Client: My target is PqqD, a Streptomyces peptide chaperone in pyrroloquinoline quinone biosynthesis: MTCWRLRPGVRLIHDSVRDAGVLLHPDGVLILNETGARVLALCDGNTDLVAIADALSRAYDAVPLHDLRDFLDALARRRLIERAHP

My starting nanobody, numbered sequentially, is: QVQLQESGGGLVQPGGSLRLSCAASGFTISRYSMNWVRQAPGEGREWVSSIDNESGKTYYADSVKGRFTIARDNVKNTLYLLMDSLKSDDTAVYYCARAGPGIVWDRGGFASWGQGTQVTVSS

Here is the predicted structure of the unmutated complex.
């Protein structure tokens, strides 16, 4: 069971000027769409990929698992999130 | 194979207008946030505008706000940049860029770019 969390020094905030989720990190800023912001809010170290997809399905139409995996992999490759084990 | 092809650039006088197009292939444009970025001679790349794929919300750099309009046509799989009241400072190569999944705009750059279209604003 692989879970995810934000790495130290990385913060998810809501930017009221842009009205958007924003991922703040030491090397810059990343503006998220609503789905991206929701996924990262669920990255609490205790929620795996399937549980994230299930939680999104309650709020949205079904999210393709490959898109979710691609998003998380891209952020992990950029060292913005890290794997966690409960 | 993601491909982005910009067109519609050219030479225009100050105060003029242009419409840039970006034809996308290899992906559905409505599934990714799309961006315009420009690069003037001898300068770094400057973000111009974004459109959020989910909400349709648009964002503009302060330097172009009120003059430029980003739009997309999901049927034609095409992104547009409508440029009005052009100034010499708008002279640049304009690039269409696709953000990654879940991302609208990333200061760290984009994985997919077009080849660019030259806009020259000169008397």
């Amino acid at each position: 069971m692989t879970c995810w969390r934000l790495r130290p020094g990385v913060r998810l905030i809501h930017d009221s000027v842009r009205d958007a989720g924003v991922l703040l990190h030491p090397d810059g800023v990343l503006i998220l769409n609503e789905t991206g912001a929701r996924v990262l809010a669920l990255c609490d170290g205790n929620t795996d990929l399937v549980a994230i997809a299930d939680a999104l399905s309650r709020a949205y139409d079904a999210v393709p698992l490959h898109d979710l995996r691609d998003f998380l992999d891209a952020l992990a490759r950029r060292r913005l999130i890290e794997r966690a084990h409960p | 194979q993601v491909q982005l092809q910009e067109s519609g650039g050219g030479l225009v006088q100050p105060g003029g207008s242009l419409r840039l197009s970006c034809a996308a292939s290899g992906f559905t444009i409505s599934r990714y946030s799309m961006n315009w970025v420009r690069q003037a001679p001898g300068e770094g790349r400057e973000w111009v505008s974004s459109i959020d794929n989910e909400s349709g919300k648009t964002y503009y750099a302060d330097s172009v706000k009120g003059r430029f309009t980003i739009a997309r046509d999901n049927v034609k799989n095409t992104l547009y940049l409508l440029m009005d009241s052009l100034k010499s400072d708008d002279t640049a190569v304009y690039y269409c860029a696709r953000a990654g999944p879940g991302i609208v705009w990333d200061r760290g750059g984009f994985a997919s770019w077009g080849q660019g279209t030259q806009v020259t604003v000169s008397s």

How does it sit?

Consultant: All structures and outcomes here are computed predictions, not measurements. The binder's CDR3 pairs backbone to backbone with target V29, I31 and N33, while CDR2 meets target N33 through T35 and the R18 loop. Binder R31, K57 and D106 form salt bridges with target D67, D19 and R78, respectively.

Client: Verdict on D52N/W105V?

Consultant: Predicted beneficial, making this the running best. Binder position 52 still rests against target N33, and 105 against target I31, while binder Y59 gains a hydrogen bond to the target's R18 backbone. Neither swap can be credited alone.

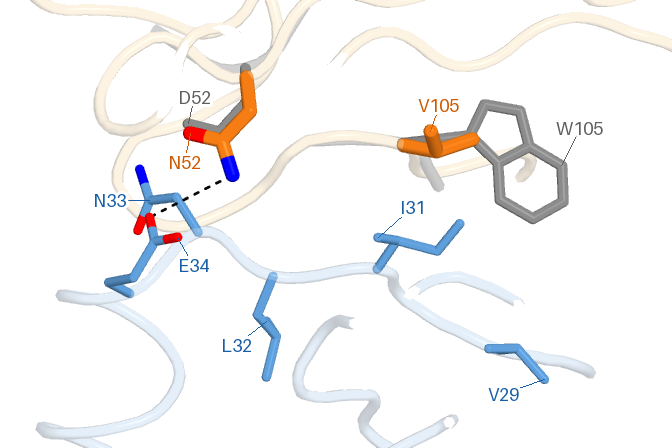
D52N/W105V near target I31 and N33, with old side chains gray, new ones orange and target residues blue. Dashes in these pictures mark polar contacts in a single prediction; the text goes by what most predictions agree on, which may be fewer bonds.

Client: Can I order V105Y without worrying about losing binding?

Consultant: Yes, binding is predicted to improve, so Y105 carries forward. It keeps the backbone bond and packing with target I31, and binder K57 picks up bonds to target D19. The ring may cover I31 better than valine does.

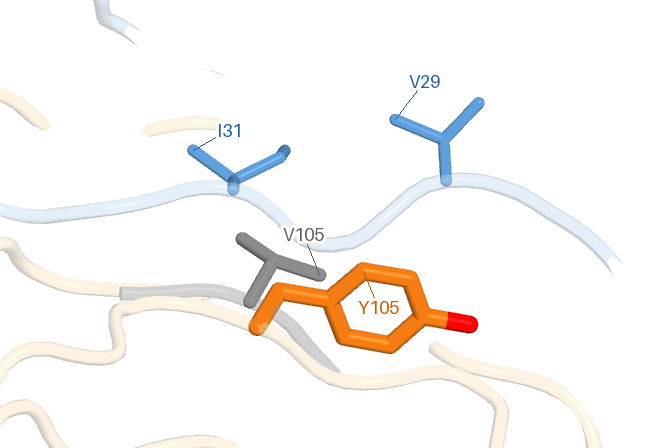
V105Y beside target V29 and I31.

Client: Where does E54H/I103Y land relative to the running best?

Consultant: Far below it, with no reliable predicted placement. Binder E54 hydrogen bonds to the target's E34/T35 backbone, and I103 nestles against target L30 and F71. Histidine may lose those bonds, or tyrosine may crowd that hydrophobic patch.

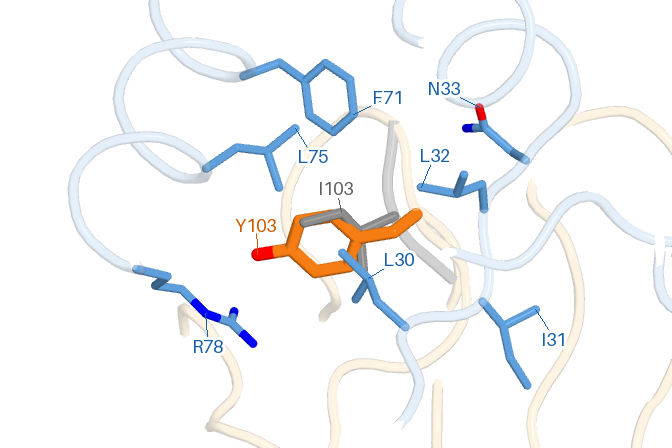
I103Y near target L30, F71 and L75.

Client: Verdict on N53S/D106E?

Consultant: Strongly detrimental, as modelled. The shorter serine loses the hydrogen bond to target N33, and binder N52 loses one to target E34. Glutamate keeps the salt bridge to target R78, so I suspect the CDR2 losses, though neither swap is isolated.

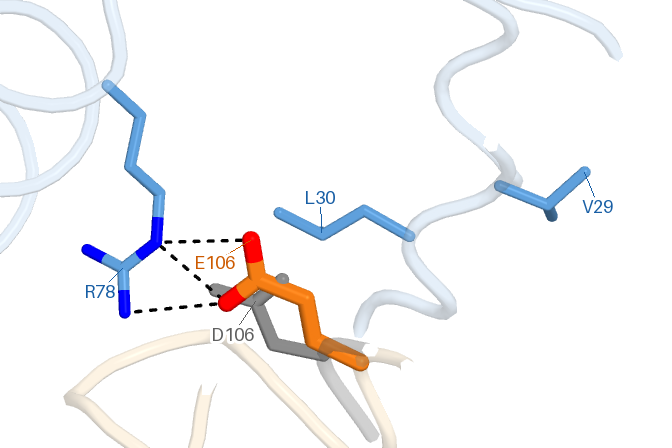
D106E near target L30 and R78.

Client: Can I order G102V without losing binding?

Consultant: No, predicted binding drops sharply. Binder G102 bonds backbone to backbone with target N33, but with valine the complex becomes uncertain. That close approach probably leaves no room for a branched side chain.

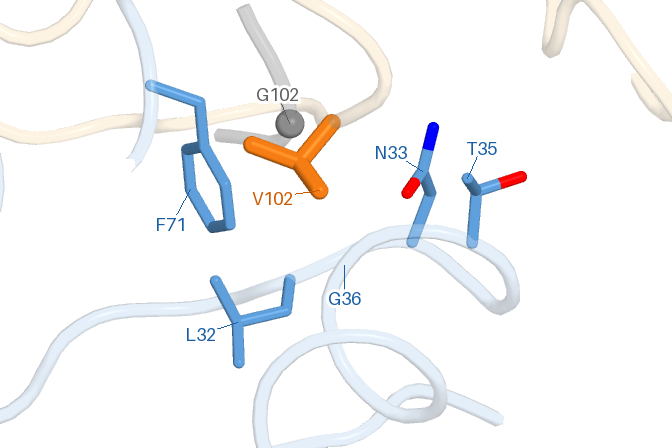
G102V near target N33, G36 and F71.

Client: Where does N52D/S55T land?

Consultant: Below the running best in the predictions. Aspartate loses asparagine's hydrogen bond to target E34 and only grazes N33, while threonine gives up serine's faint E34 contact. Binder K57 also releases target D19. Repulsion between aspartate and E34 may contribute.

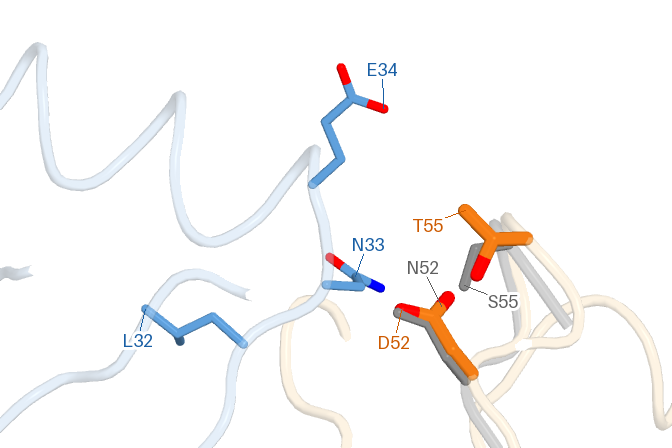
N52D/S55T beside target N33 and E34.

Client: Verdict on Y105F/D106E?

Consultant: Predicted detrimental. Phenylalanine keeps the contacts with target I31, and glutamate the bridge to target R78, so local contacts explain little. Farther away, binder K57 loses its bonds to target D19.

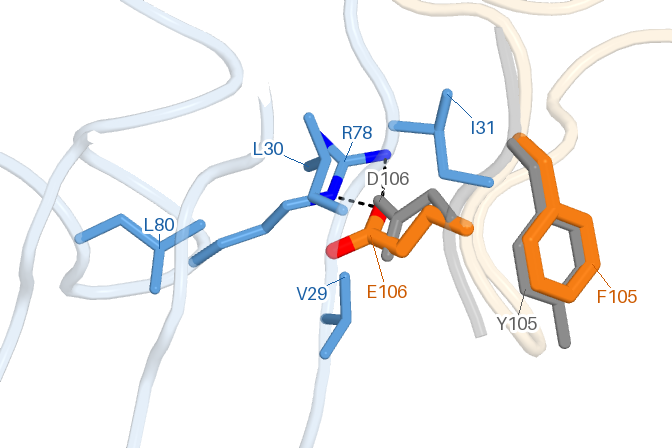
Y105F/D106E near target L30, I31 and R78.

Client: Is Y105L safe to order?

Consultant: No, binding is expected to drop. Leucine retains the backbone bond and packing with target I31, though binder K57 again loses its bonds to target D19. Since valine also trails tyrosine, a flat ring may suit this strand better than a branched chain.

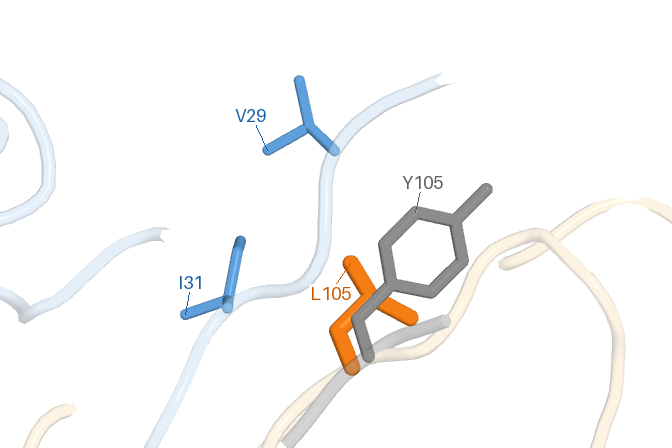
Y105L beside target V29 and I31.

Client: Where does N53Y/Y105M land?

Consultant: Far below the running best, without a dependable modelled fit. Binder N53's hydrogen bond to target N33 and Y105's packing against target I31 are both at stake. A bulky ring may not fit at 53, but methionine could share the blame.

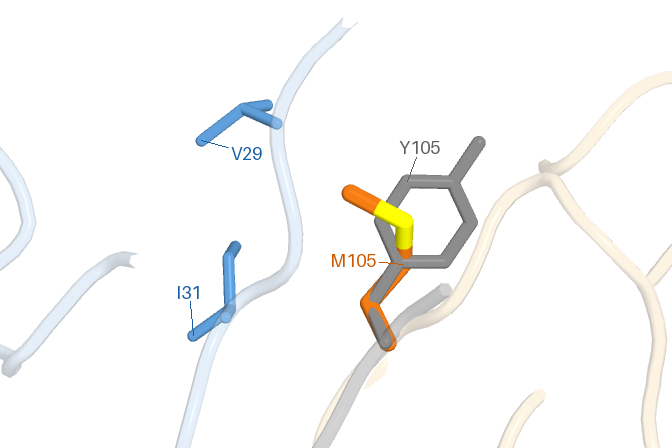
Y105M beside target V29 and I31.

Client: Verdict on N52T/S55H?

Consultant: Strongly detrimental, by prediction. Threonine loses asparagine's hold on target N33 and E34, while histidine, like serine, merely brushes E34. Binder K57 also stops leaning against target D19. Asparagine's reach at 52 may matter, though the pairing leaves that open.

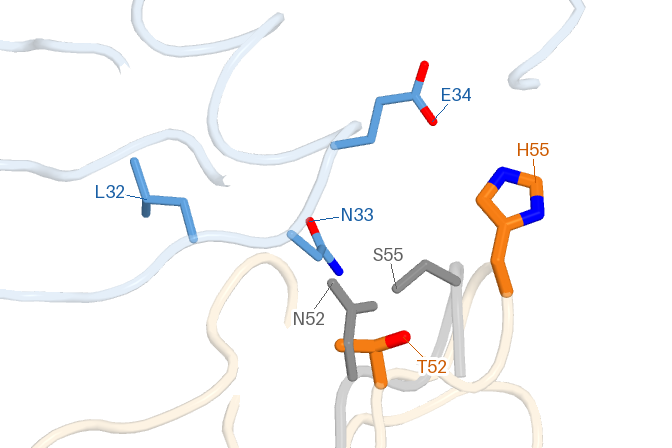
N52T/S55H beside target N33 and E34.

Client: Can I order K57S/R107P without losing binding?

Consultant: Yes, predicted binding improves, and this design becomes the running best. Arginine only skims target V29, whereas proline sits against both V29 and L30, and binder P101 now meets target D67. Serine gives up lysine's salt bridge to target D19, and binder N52 loses its bond to target E34. The added nonpolar contact plausibly outweighs those losses, but the credit belongs to the pair.

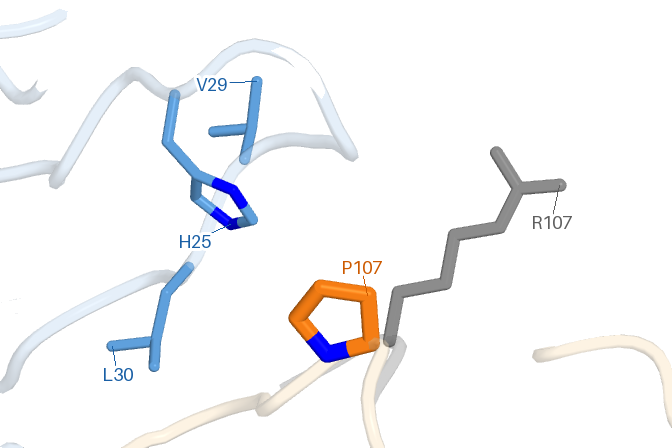
R107P near target V29 and L30.

Client: Where does V104S land?

Consultant: Far below the running best, with no trustworthy predicted arrangement. Valine bonds to the target's I31 backbone and lies across I31, L32 and N33. Small, polar serine probably cannot replace that central packing.

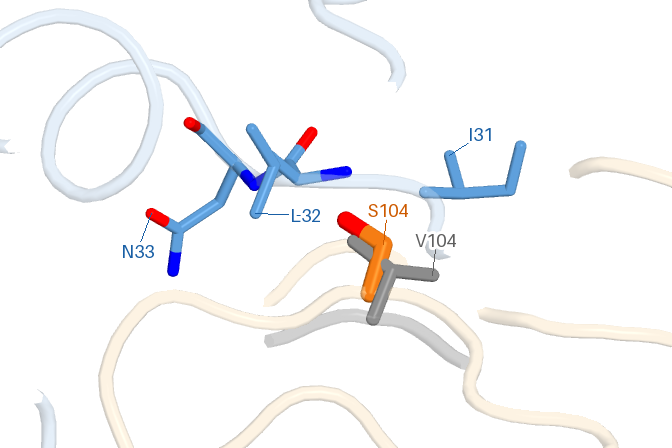
V104S beside target I31, L32 and N33.

Client: Verdict on P107E?

Consultant: Detrimental, as computed. Glutamate adds hydrogen bonds to the target's V29 backbone and touches G28, but loses proline's contact with L30. Proline's rigidity and nonpolar ring may be worth more than those bonds.

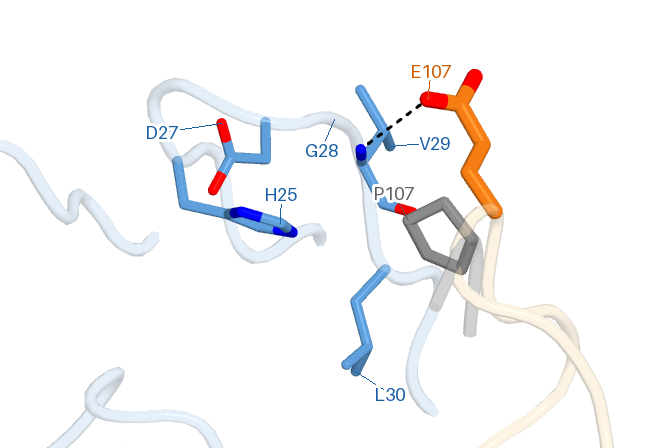
P107E near target G28, V29 and L30.

Client: Can I order Y105W/G108E without worry?

Consultant: Yes, predicted binding holds about steady, though the running best stays unchanged. Tryptophan keeps the backbone bond to target I31 but loses the packing, and binder P107 slips from target V29 and L30. Glutamate leans against target R78, which glycine hardly reaches, so gains and losses may cancel.

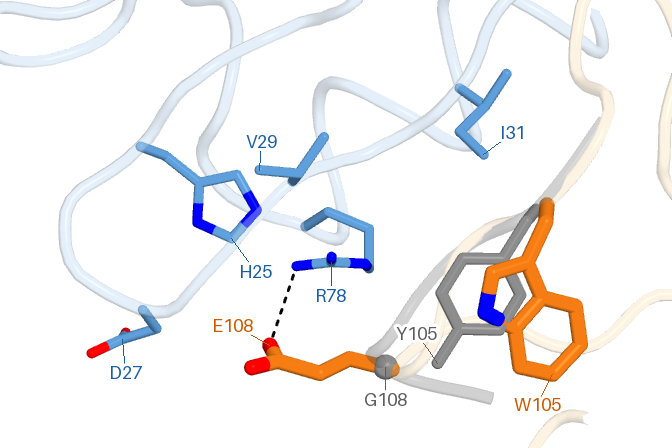
Y105W/G108E near target V29, I31 and R78.

Client: Where does P101M/P107I land?

Consultant: Below the running best, as modelled. Methionine extends proline's contact with target D67 to L68 and F71, but isoleucine loses target L30 and scarcely meets V29. Giving up P107 may be the cost, as with P107E, though either swap could contribute.

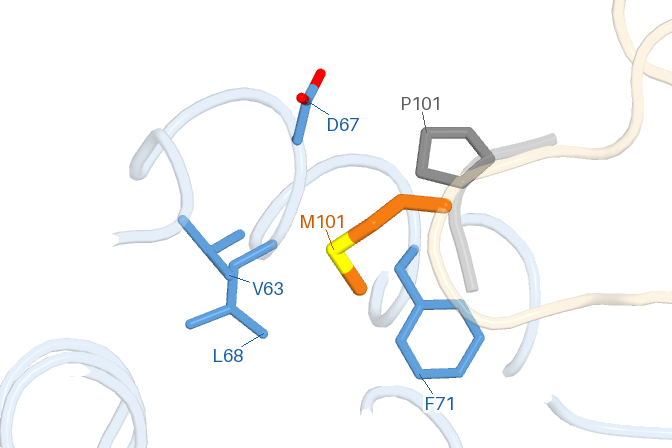
P101M near target D67, L68 and F71.

Client: Verdict on G108D?

Consultant: Predicted detrimental. Aspartate turns a faint contact with target R78 into a salt bridge, yet binder P107 loses target L30. Glycine's flexibility may help the neighboring proline settle.

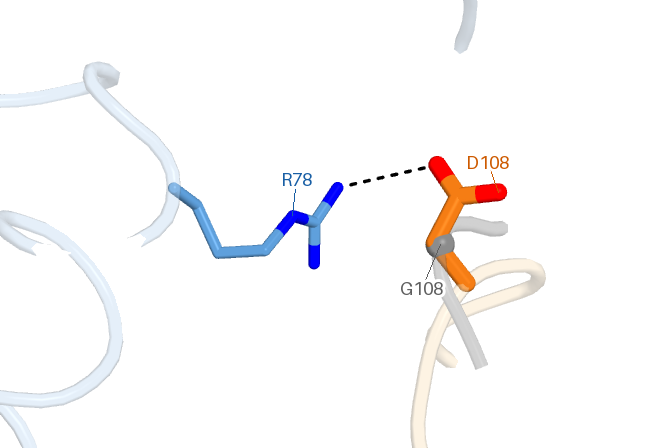
G108D beside target R78.

Client: Which design is best overall?

Consultant: The one carrying D52N/K57S/W105Y/R107P, predicted to be far better than the start, with a confidently modelled interface: QVQLQESGGGLVQPGGSLRLSCAASGFTISRYSMNWVRQAPGEGREWVSSINNESGSTYYADSVKGRFTIARDNVKNTLYLLMDSLKSDDTAVYYCARAGPGIVYDPGGFASWGQGTQVTVSS

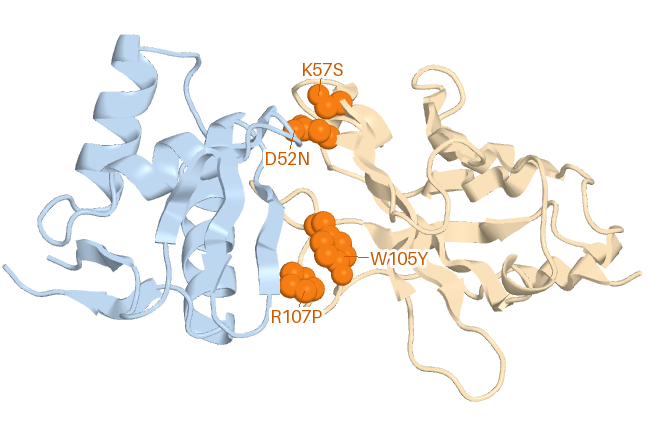
The final complex, target pale blue and binder pale orange, with side chains that differ from the start as orange spheres.

Client: What does this target want from a binder?

Consultant: The predictions favor a CDR3 that pairs with the target's exposed strand and covers its hydrophobic side chains. That means tiny G102 against target N33, nonpolar I103 against target L30 and F71, and compact V104 and aromatic Y105 along target I31. Acidic D106 bridges to target R78, and P107, followed by glycine, covers target V29 and L30. In CDR2, they favor polar N52, N53 and E54 around target N33 through T35, with Y59 against target R18. Support for those CDR2 swap sites, and for 103 and 106, comes only from paired swaps.

They disfavor valine's bulk at binder 102, a small polar residue at 104, branched aliphatic chains at 105, and extra hydrogen bonds or salt bridges bought by losing proline's fit at 107.